Mutating a nanobody against a bacterial head-tail adaptor protein

The target was a bacterial head-tail adaptor protein: MPAFSGALDLLFADPNLAQEAWHRDSEGQFTRIRIIMRRNDDVTTFGAARLVSETLRFDVRVSELPAPRPDEQILLGEETFLIQGEPIRDRERLIWTIEAAPA

The starting nanobody, numbered sequentially rather than by an antibody scheme, was: QVQLVESGGGLVQTGDSLRLSCAASGRTFDIYVMGWFRQAPGKERELVAAIEISNGIAYYADFAKGRFTISRDNAKNMLYLRMSSLKPEDTAVYYCAALLPGGRTFSASNFAYWGQGTQVTVSS

Structure prediction before any mutation:
């Protein structure tokens, strides 16, 4: 749908929401992408202790990155992240949601 | 038009270091990424390293990590590749290249401007 994909393109073009990064596939190929990053902190309370695990989520348009796989890399500036598990496509199959951890 | 001229190649021995240089001239304003490729006889050109010109962030092929360093000097329009711990399998023609406007991968086909190449030969 042109109107929906146009709105999505505007979202990923917004420098306050999205930023430039590179994906590196298992064969070593680099692809330039725009990502929207969210921290997804998991907090588990156990007795008097709190456990915090940090996972990061990267949203990227399917049109920019058709086939991301587990253990491939997302490079953001000087930082490298490894894709954790299978990327998840949204209902409309327009956006990948990728969970990743610092390499 | 952009012109790229490599220099610094030669014959060296296993374990040696060598620094390649690439002088860029012409309309260099819109160059976003530059890189080094190499081509051994009978093989396709392969990426060695690439660098974003504005911020200096570098990307390396696996065989180059820890041995090769790409850098640039924007004031002089120069690109460099310092190669250390050279091995016979590093023998190749090394090319300086600049990414096409709008290019989104480091495939050789996405680079618009190429130098003539400089030969590096590593003897055992």
């Amino acid at each position: 749908m042109p109107a929906f994909s146009g709105a999505l393109d505007l979202l990923f073009a917004d420098p306050n929401l999205a930023q430039e990064a590179w994906h590196r596939d298992s064969e070593g190929q680099f692809t330039r992408i725009r990502i929207i990053m969210r921290r997804n902190d998991d907090v588990t309370t156990f007795g008097a202790a709190r456990l915090v695990s940090e996972t990061l989520r990267f949203d990227v348009r399917v049109s920019e990155l058709p086939a991301p796989r587990p253990d491939e890399q997302i490079l953001l500036g000087e930082e490298t992240f490894l894709i954790q598990g299978e990327p998840i496509r949204d209902r409309e199959r327009l956006i990948w949601t990728i969970e990743a951890a610092p390499a | 038009q952009v012109q790229l001229v490599e220099s610094g190649g030669g014959l060296v021995q296993t374990g040696d270091s060598l620094r390649l240089s690439c002088a860029a001239s012409g309309r260099t304003f819109d160059i976003y990424v530059m890189g080094w490729f190499r081509q051994a006889p009978g093989k396709e050109r392969e990426l060695v390293a690439a660098i974003e010109i504005s911020n200096g962030i570098a990307y390396y092929a696996d065989f180059a990590k820890g041995r090769f360093t790409i850098s640039r000097d924007n004031a002089k329009n120069m690109l460099y590749l310092r190669m250390s711990s050279l091995k016979p399998e590093d023998t190749a023609v090394y090319y300086c290249a600049a990414l096409l406007p709008g290019g989104r991968t480091f495939s050789a086909s996405n680079f618009a401007y190429w130098g003539q190449g400089t030969q590096v030969t590593v003897s055992s």

All structures and binding outcomes described here were computed, not measured.

Trial 1 changed the nanobody's Phe29 to Ser in CDR1 and Ile53 to Trp in CDR2, and the modelled interface improved. Neither position had a steady target contact before or after, so the effect was probably indirect. Binder Tyr32 traded its hydrogen bond to target Arg32 for packing against target Trp22. The binder's backbone gained a hydrogen bond from Pro101 to target Arg32 and lost one from Tyr60 to target Arg24. Both mutations were kept.

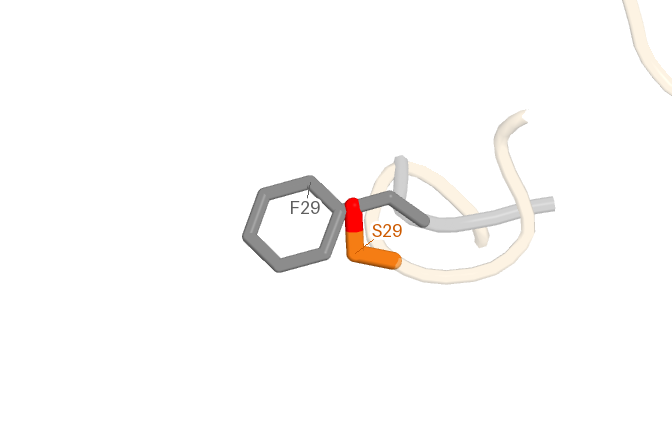
Phe29 to Ser, with the old side chain gray and the new one orange; target residues, blue in close-ups, are too distant to appear. Only one of the repeated predictions is pictured each time, with dashes for its possible hydrogen bonds; only those that persist from model to model count as bonds in the text.

In trial 2, Gly102 to Asp in CDR3 was computed to be favorable and was carried forward. The glycine had only grazed target Arg32 and the aspartate found no steady partner, so the contacts did not explain the gain.

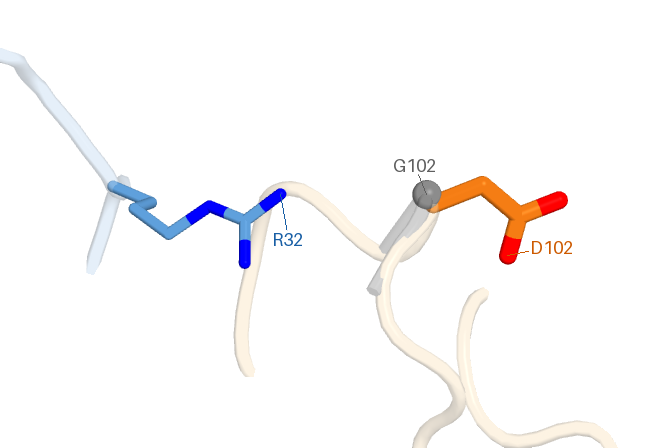
Gly102 to Asp, with target Arg32.

Trial 3, Phe106 to Tyr in CDR3, was predicted to bind far more weakly than the best design so far. Phe106 had rested against target Trp22 and Phe30 while its backbone hydrogen-bonded to target Gln29 and Phe30. The variant could not be placed reliably, suggesting that this aromatic patch had no room or partner for an added hydroxyl.

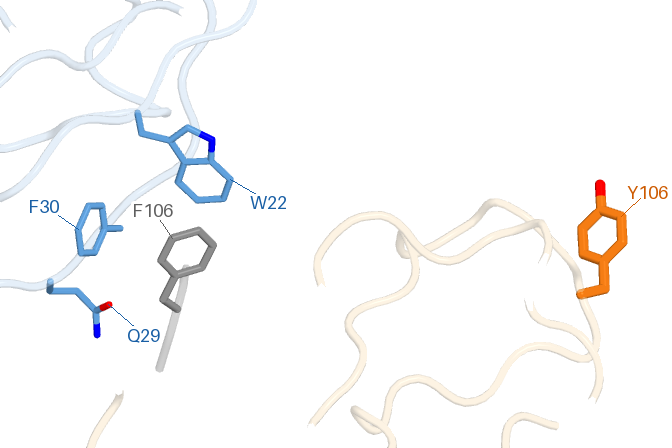
Phe106 to Tyr, overlaid on the earlier pose, with target Trp22, Gln29 and Phe30.

Trial 4 combined Tyr32 to Phe in CDR1 with Tyr59 to Asp in CDR2, and the modelled interface deteriorated sharply. Tyr32 had packed against target Trp22 and Arg32. Tyr59 had hydrogen-bonded to Trp22 and covered it along with target Phe30 and Leu75. No dependable binding mode remained, and this trial could not apportion the blame.

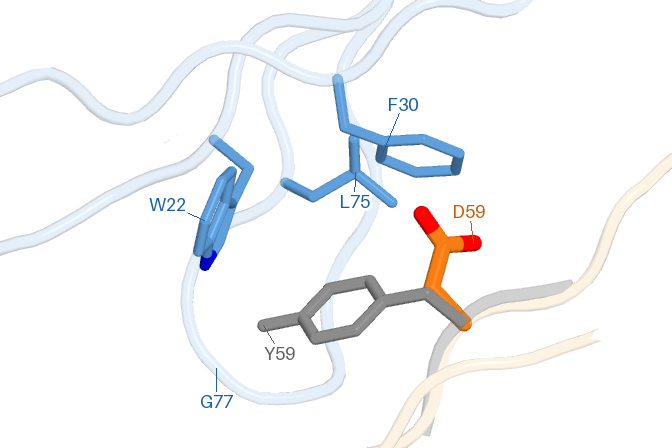
Tyr59 to Asp, overlaid on the earlier pose, with target Trp22, Phe30 and Leu75.

Thr105 to Ile in CDR3, trial 5, was computed to be strongly unfavorable. Threonine had lain against target Thr31, whereas isoleucine met target Gln29, and binder Phe106 and Ser107 lost their backbone hydrogen bonds to that glutamine. The larger, nonpolar side chain may have disturbed the seating of the loop.

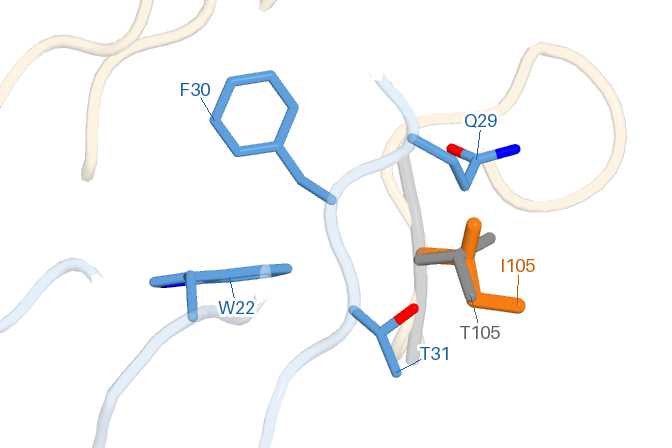
Thr105 to Ile, with target Gln29, Phe30 and Thr31.

Trial 6 made Tyr59 to Asp alone, and the variant was predicted to bind far more weakly. It had no credible placement, so this mutation was sufficient to reproduce the loss in trial 4. A short carboxylate was probably a poor substitute for a ring against target Trp22, Phe30 and Leu75.

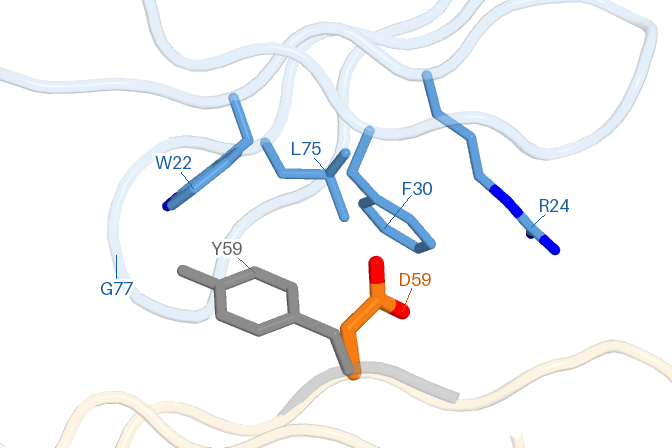
Tyr59 to Asp, overlaid on the earlier pose, with target Trp22, Arg24, Phe30 and Leu75.

With Tyr32 to Trp and Tyr59 to Leu in trial 7, the modelled interface deteriorated. Trp32 made no steady contact, while Leu59 still packed against target Trp22 and Phe30 but lacked the hydrogen bond and the reach to Leu75. The nanobody shifted: its Glu52 left target Trp22 for a salt bridge with Arg32, its Ile57 moved from target Gly77 toward Glu20 and Trp22, and its Asp62 lost a salt bridge with target Arg24.

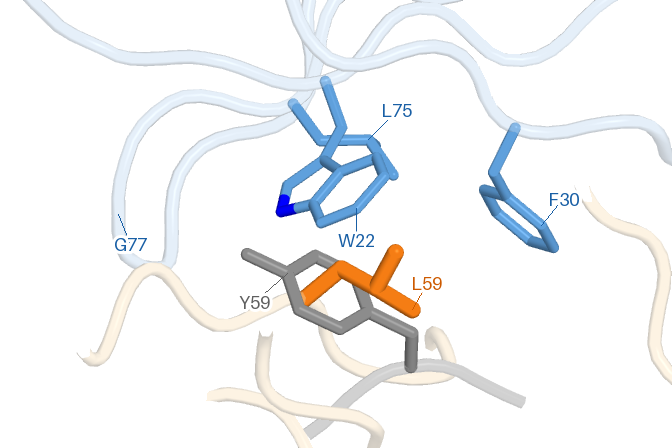
Tyr59 to Leu, with target Trp22, Phe30 and Leu75.

Trial 8 paired Val33 to Ala in CDR1 with Tyr59 to Arg, giving a design predicted to bind more tightly. Ala33 gave up a marginal contact with target Trp22. Arg59 also left Trp22, but packed against target Phe30 and Leu75 and hydrogen-bonded to the backbone of target Gly77. Unlike aspartate or leucine, arginine offers a long stem ending in hydrogen-bond donors, which may have suited this site, although its effect was not isolated. Binder Tyr32 gained a hydrogen bond to target Glu20, and binder Phe106 lost its bond to target Gln29. This became the best design so far.

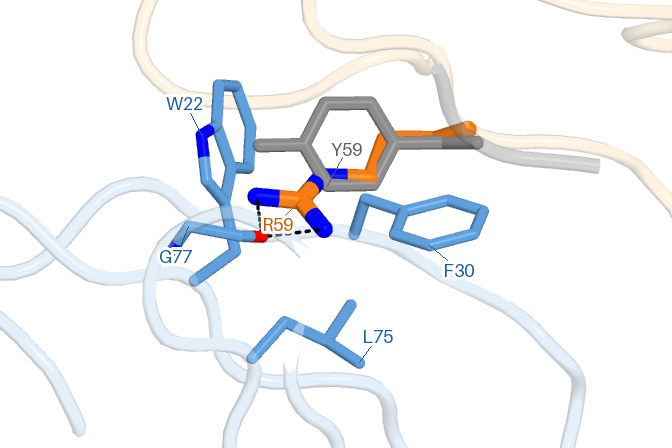
Tyr59 to Arg, with target Trp22, Phe30, Leu75 and Gly77.

In trial 9, Leu100 to Met and Ser107 to Asp, both in CDR3, were together computed to be highly unfavorable. Leu100 had only brushed target Arg32, and the Ser107 backbone had hydrogen-bonded to target Gln29. The new complex was too uncertain to reveal which mutation mattered.

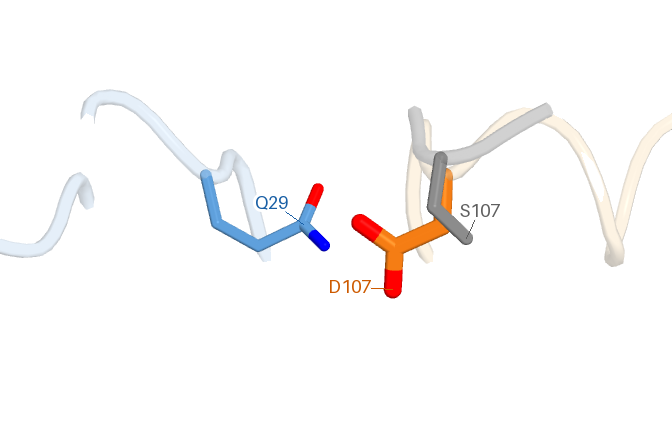
Ser107 to Asp, overlaid on the earlier pose, with target Gln29.

Trial 10 introduced Leu100 to Tyr and Phe106 to Lys, and the nanobody was predicted to bind much more weakly. It found no reliable position. Putting a charge where a ring had met target Trp22 and Phe30 was a likely cause, though Tyr100 may have contributed.

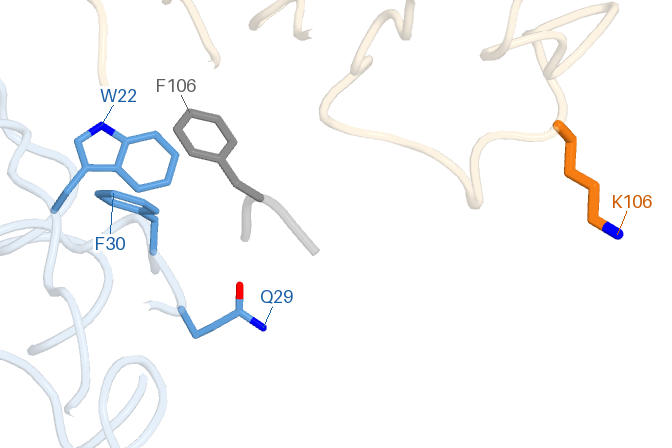
Phe106 to Lys, overlaid on the earlier pose, with target Trp22, Gln29 and Phe30.

After Gly103 to Ala and Ser107 to Asn, the CDR3 mutations of trial 11, the modelled interface deteriorated. Ala103 kept the backbone hydrogen bond to target Arg32, but Asn107 lost the one to target Gln29, and binder Thr105 came away from target Thr31. Either larger side chain could have nudged the loop.

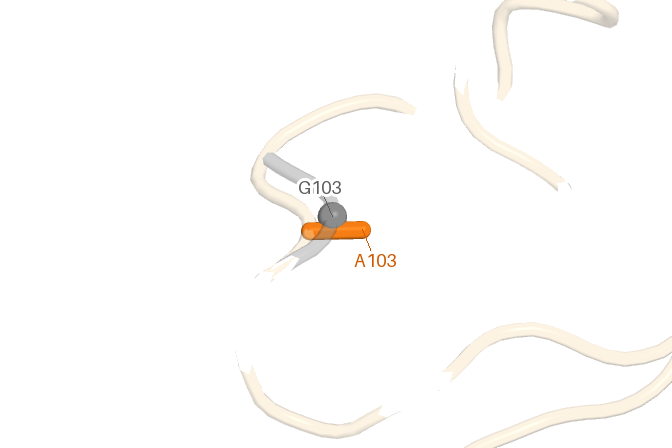
Gly103 to Ala, with no target residue near enough to show.

Trial 12, Arg59 to Leu with Arg104 to Trp in CDR3, was computed to be very unfavorable. Arg104 had paired backbone to backbone with target Arg32 and, despite that nearby positive charge, formed a salt bridge with target Glu64. No trustworthy pose emerged, perhaps because tryptophan could not make the salt bridge and leucine could not replace the hydrogen bond to target Gly77.

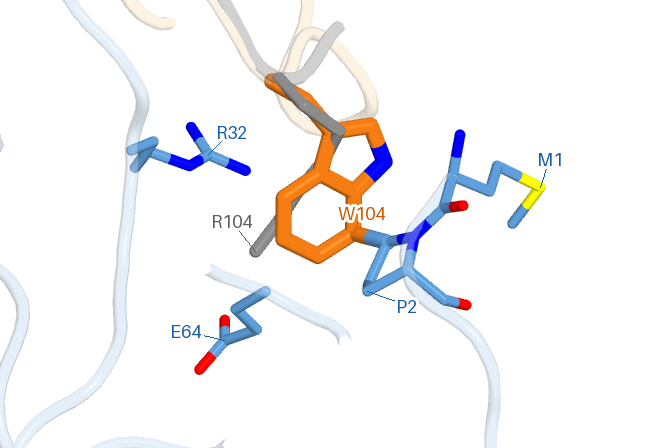
Arg104 to Trp, with target Met1, Pro2, Arg32 and Glu64.

Pro101 to Gln in CDR3, trial 13, gave a variant predicted to bind more weakly. The backbone hydrogen bond to target Arg32 survived, so the contacts offered no explanation. Proline's rigidity may have helped shape the loop.

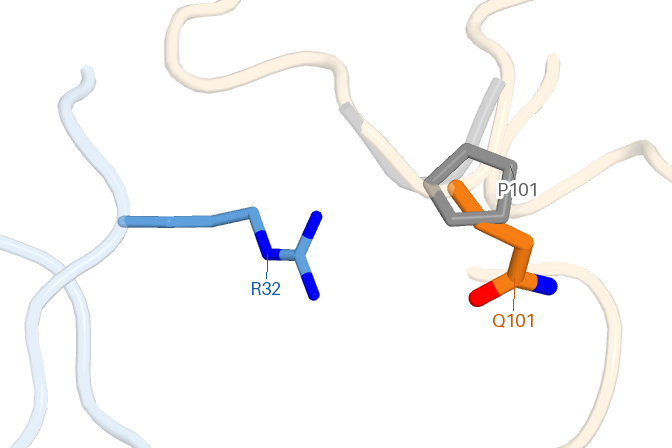
Pro101 to Gln, with target Arg32.

Trial 14 changed Thr105 to Leu and Phe106 to Thr, and the modelled interface deteriorated severely, leaving no convincing pose. The original side chains had fitted against target Thr31 and the Trp22 and Phe30 rings, respectively. Leucine was plausibly too bulky for the first site and threonine too small for the second.

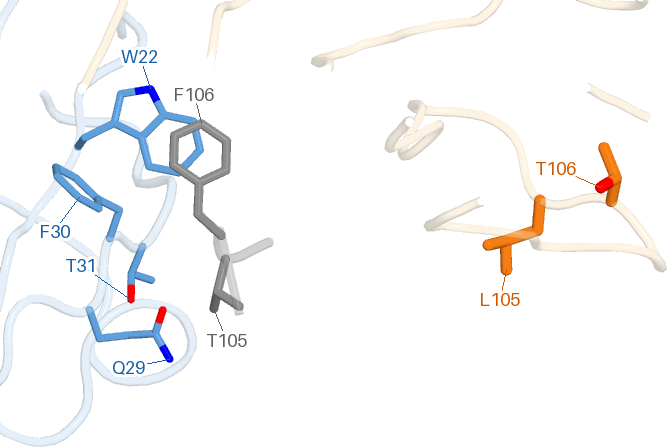
Thr105 to Leu and Phe106 to Thr, overlaid on the earlier pose, with target Trp22, Phe30 and Thr31.

In trial 15, Ile57 to Arg in CDR2 was computed to be strongly unfavorable. Isoleucine had leaned on the target loop at Gly77 and Glu78, and the variant could not be positioned with confidence. Although arginine might seem a natural partner for glutamate, compact packing apparently mattered more.

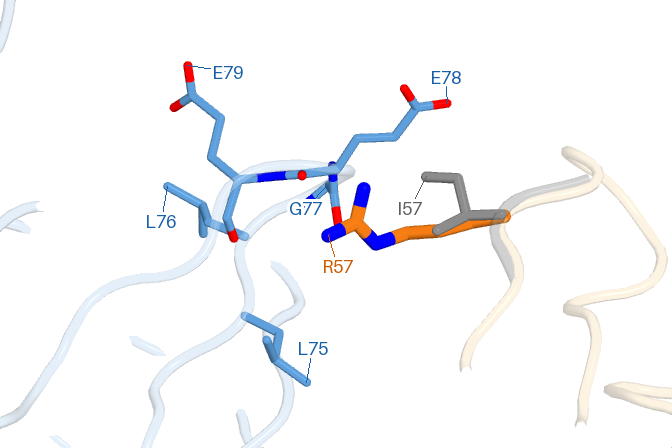
Ile57 to Arg, overlaid on the earlier pose, with target Leu75 through Glu79.

With Tyr32 to Val and, in CDR2, Glu52 to Asp, the design of trial 16 was predicted to bind far more weakly. Tyr32 had hydrogen-bonded to target Glu20 and packed against Arg32, while Glu52 had hydrogen-bonded to target Trp22. The shorter replacements may have fallen short of these partners, but the pose was too doubtful to tell.

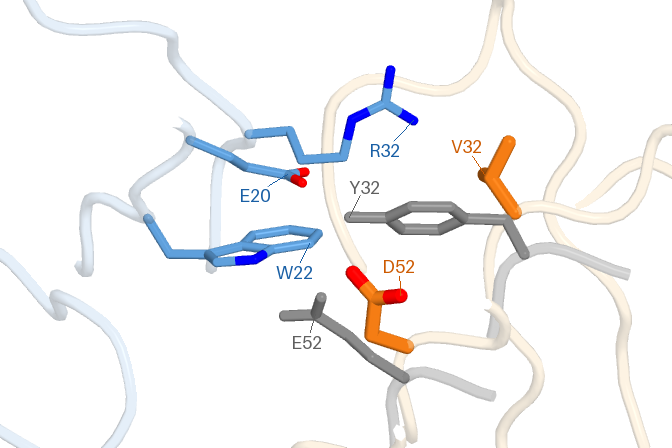
Tyr32 to Val and Glu52 to Asp, with target Glu20, Trp22 and Arg32.

Trial 17 made Gly103 to His, and the modelled interface deteriorated greatly. The backbone hydrogen bond to target Arg32 persisted, and binder Glu52 and Arg59 gained packing against target Trp22, but binder Thr105 slid from target Thr31 to Gln29. As in trial 11, a side chain at position 103 may have distorted the loop.

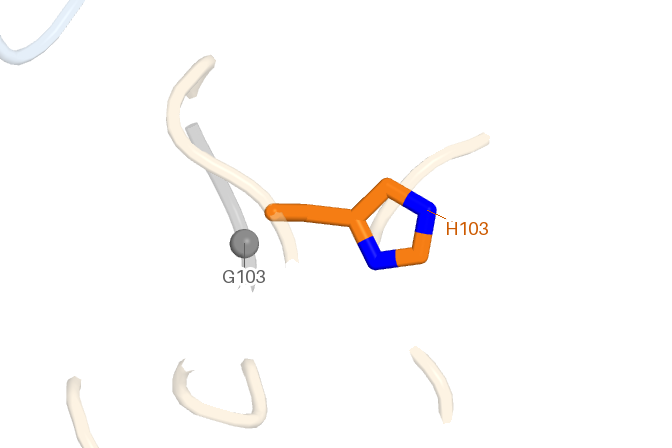
Gly103 to His, with no target residue near enough to show.

The best design overall came from trial 8 and was predicted to bind far more tightly than the start. It carried Phe29 to Ser, Val33 to Ala, Ile53 to Trp, Tyr59 to Arg and Gly102 to Asp: QVQLVESGGGLVQTGDSLRLSCAASGRTSDIYAMGWFRQAPGKERELVAAIEWSNGIARYADFAKGRFTISRDNAKNMLYLRMSSLKPEDTAVYYCAALLPDGRTFSASNFAYWGQGTQVTVSS

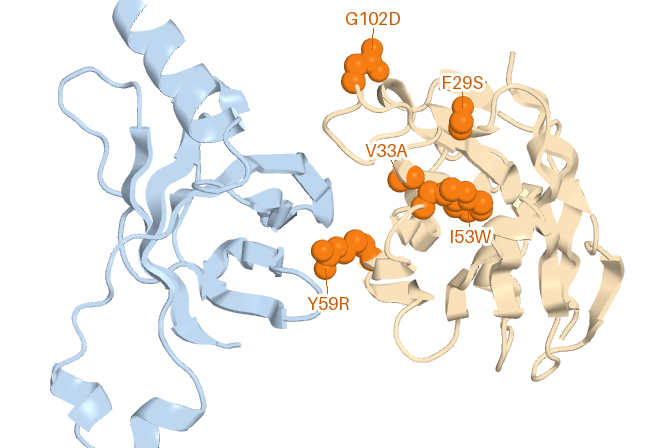
The final complex, with the target pale blue, the binder pale orange and the mutated side chains as orange spheres.

The predictions favored a binder that covered the target's strand residues Trp22, Phe30 and Leu75, using phenylalanine at 106, framework Leu47, and a long side chain able to pack and hydrogen-bond at 59, either tyrosine or, alongside Ala33, arginine. They also favored a CDR3 whose backbone bonded along target Gln29 to Arg32, with rigid Pro101, Gly103 free of a side chain, and small polar Thr105 and Ser107. Around this core, the best model placed compact, nonpolar Ile57 on the target loop and matched binder Tyr32, Glu52, Asp62 and Arg104 with target Glu20, Trp22, Arg24 and Glu64, respectively, though none of these polar pairings was tested alone. The predictions disfavored polar groups at 106, aspartate at 59, arginine at 57, loss of the proline at 101, and extra bulk at 103 or 105.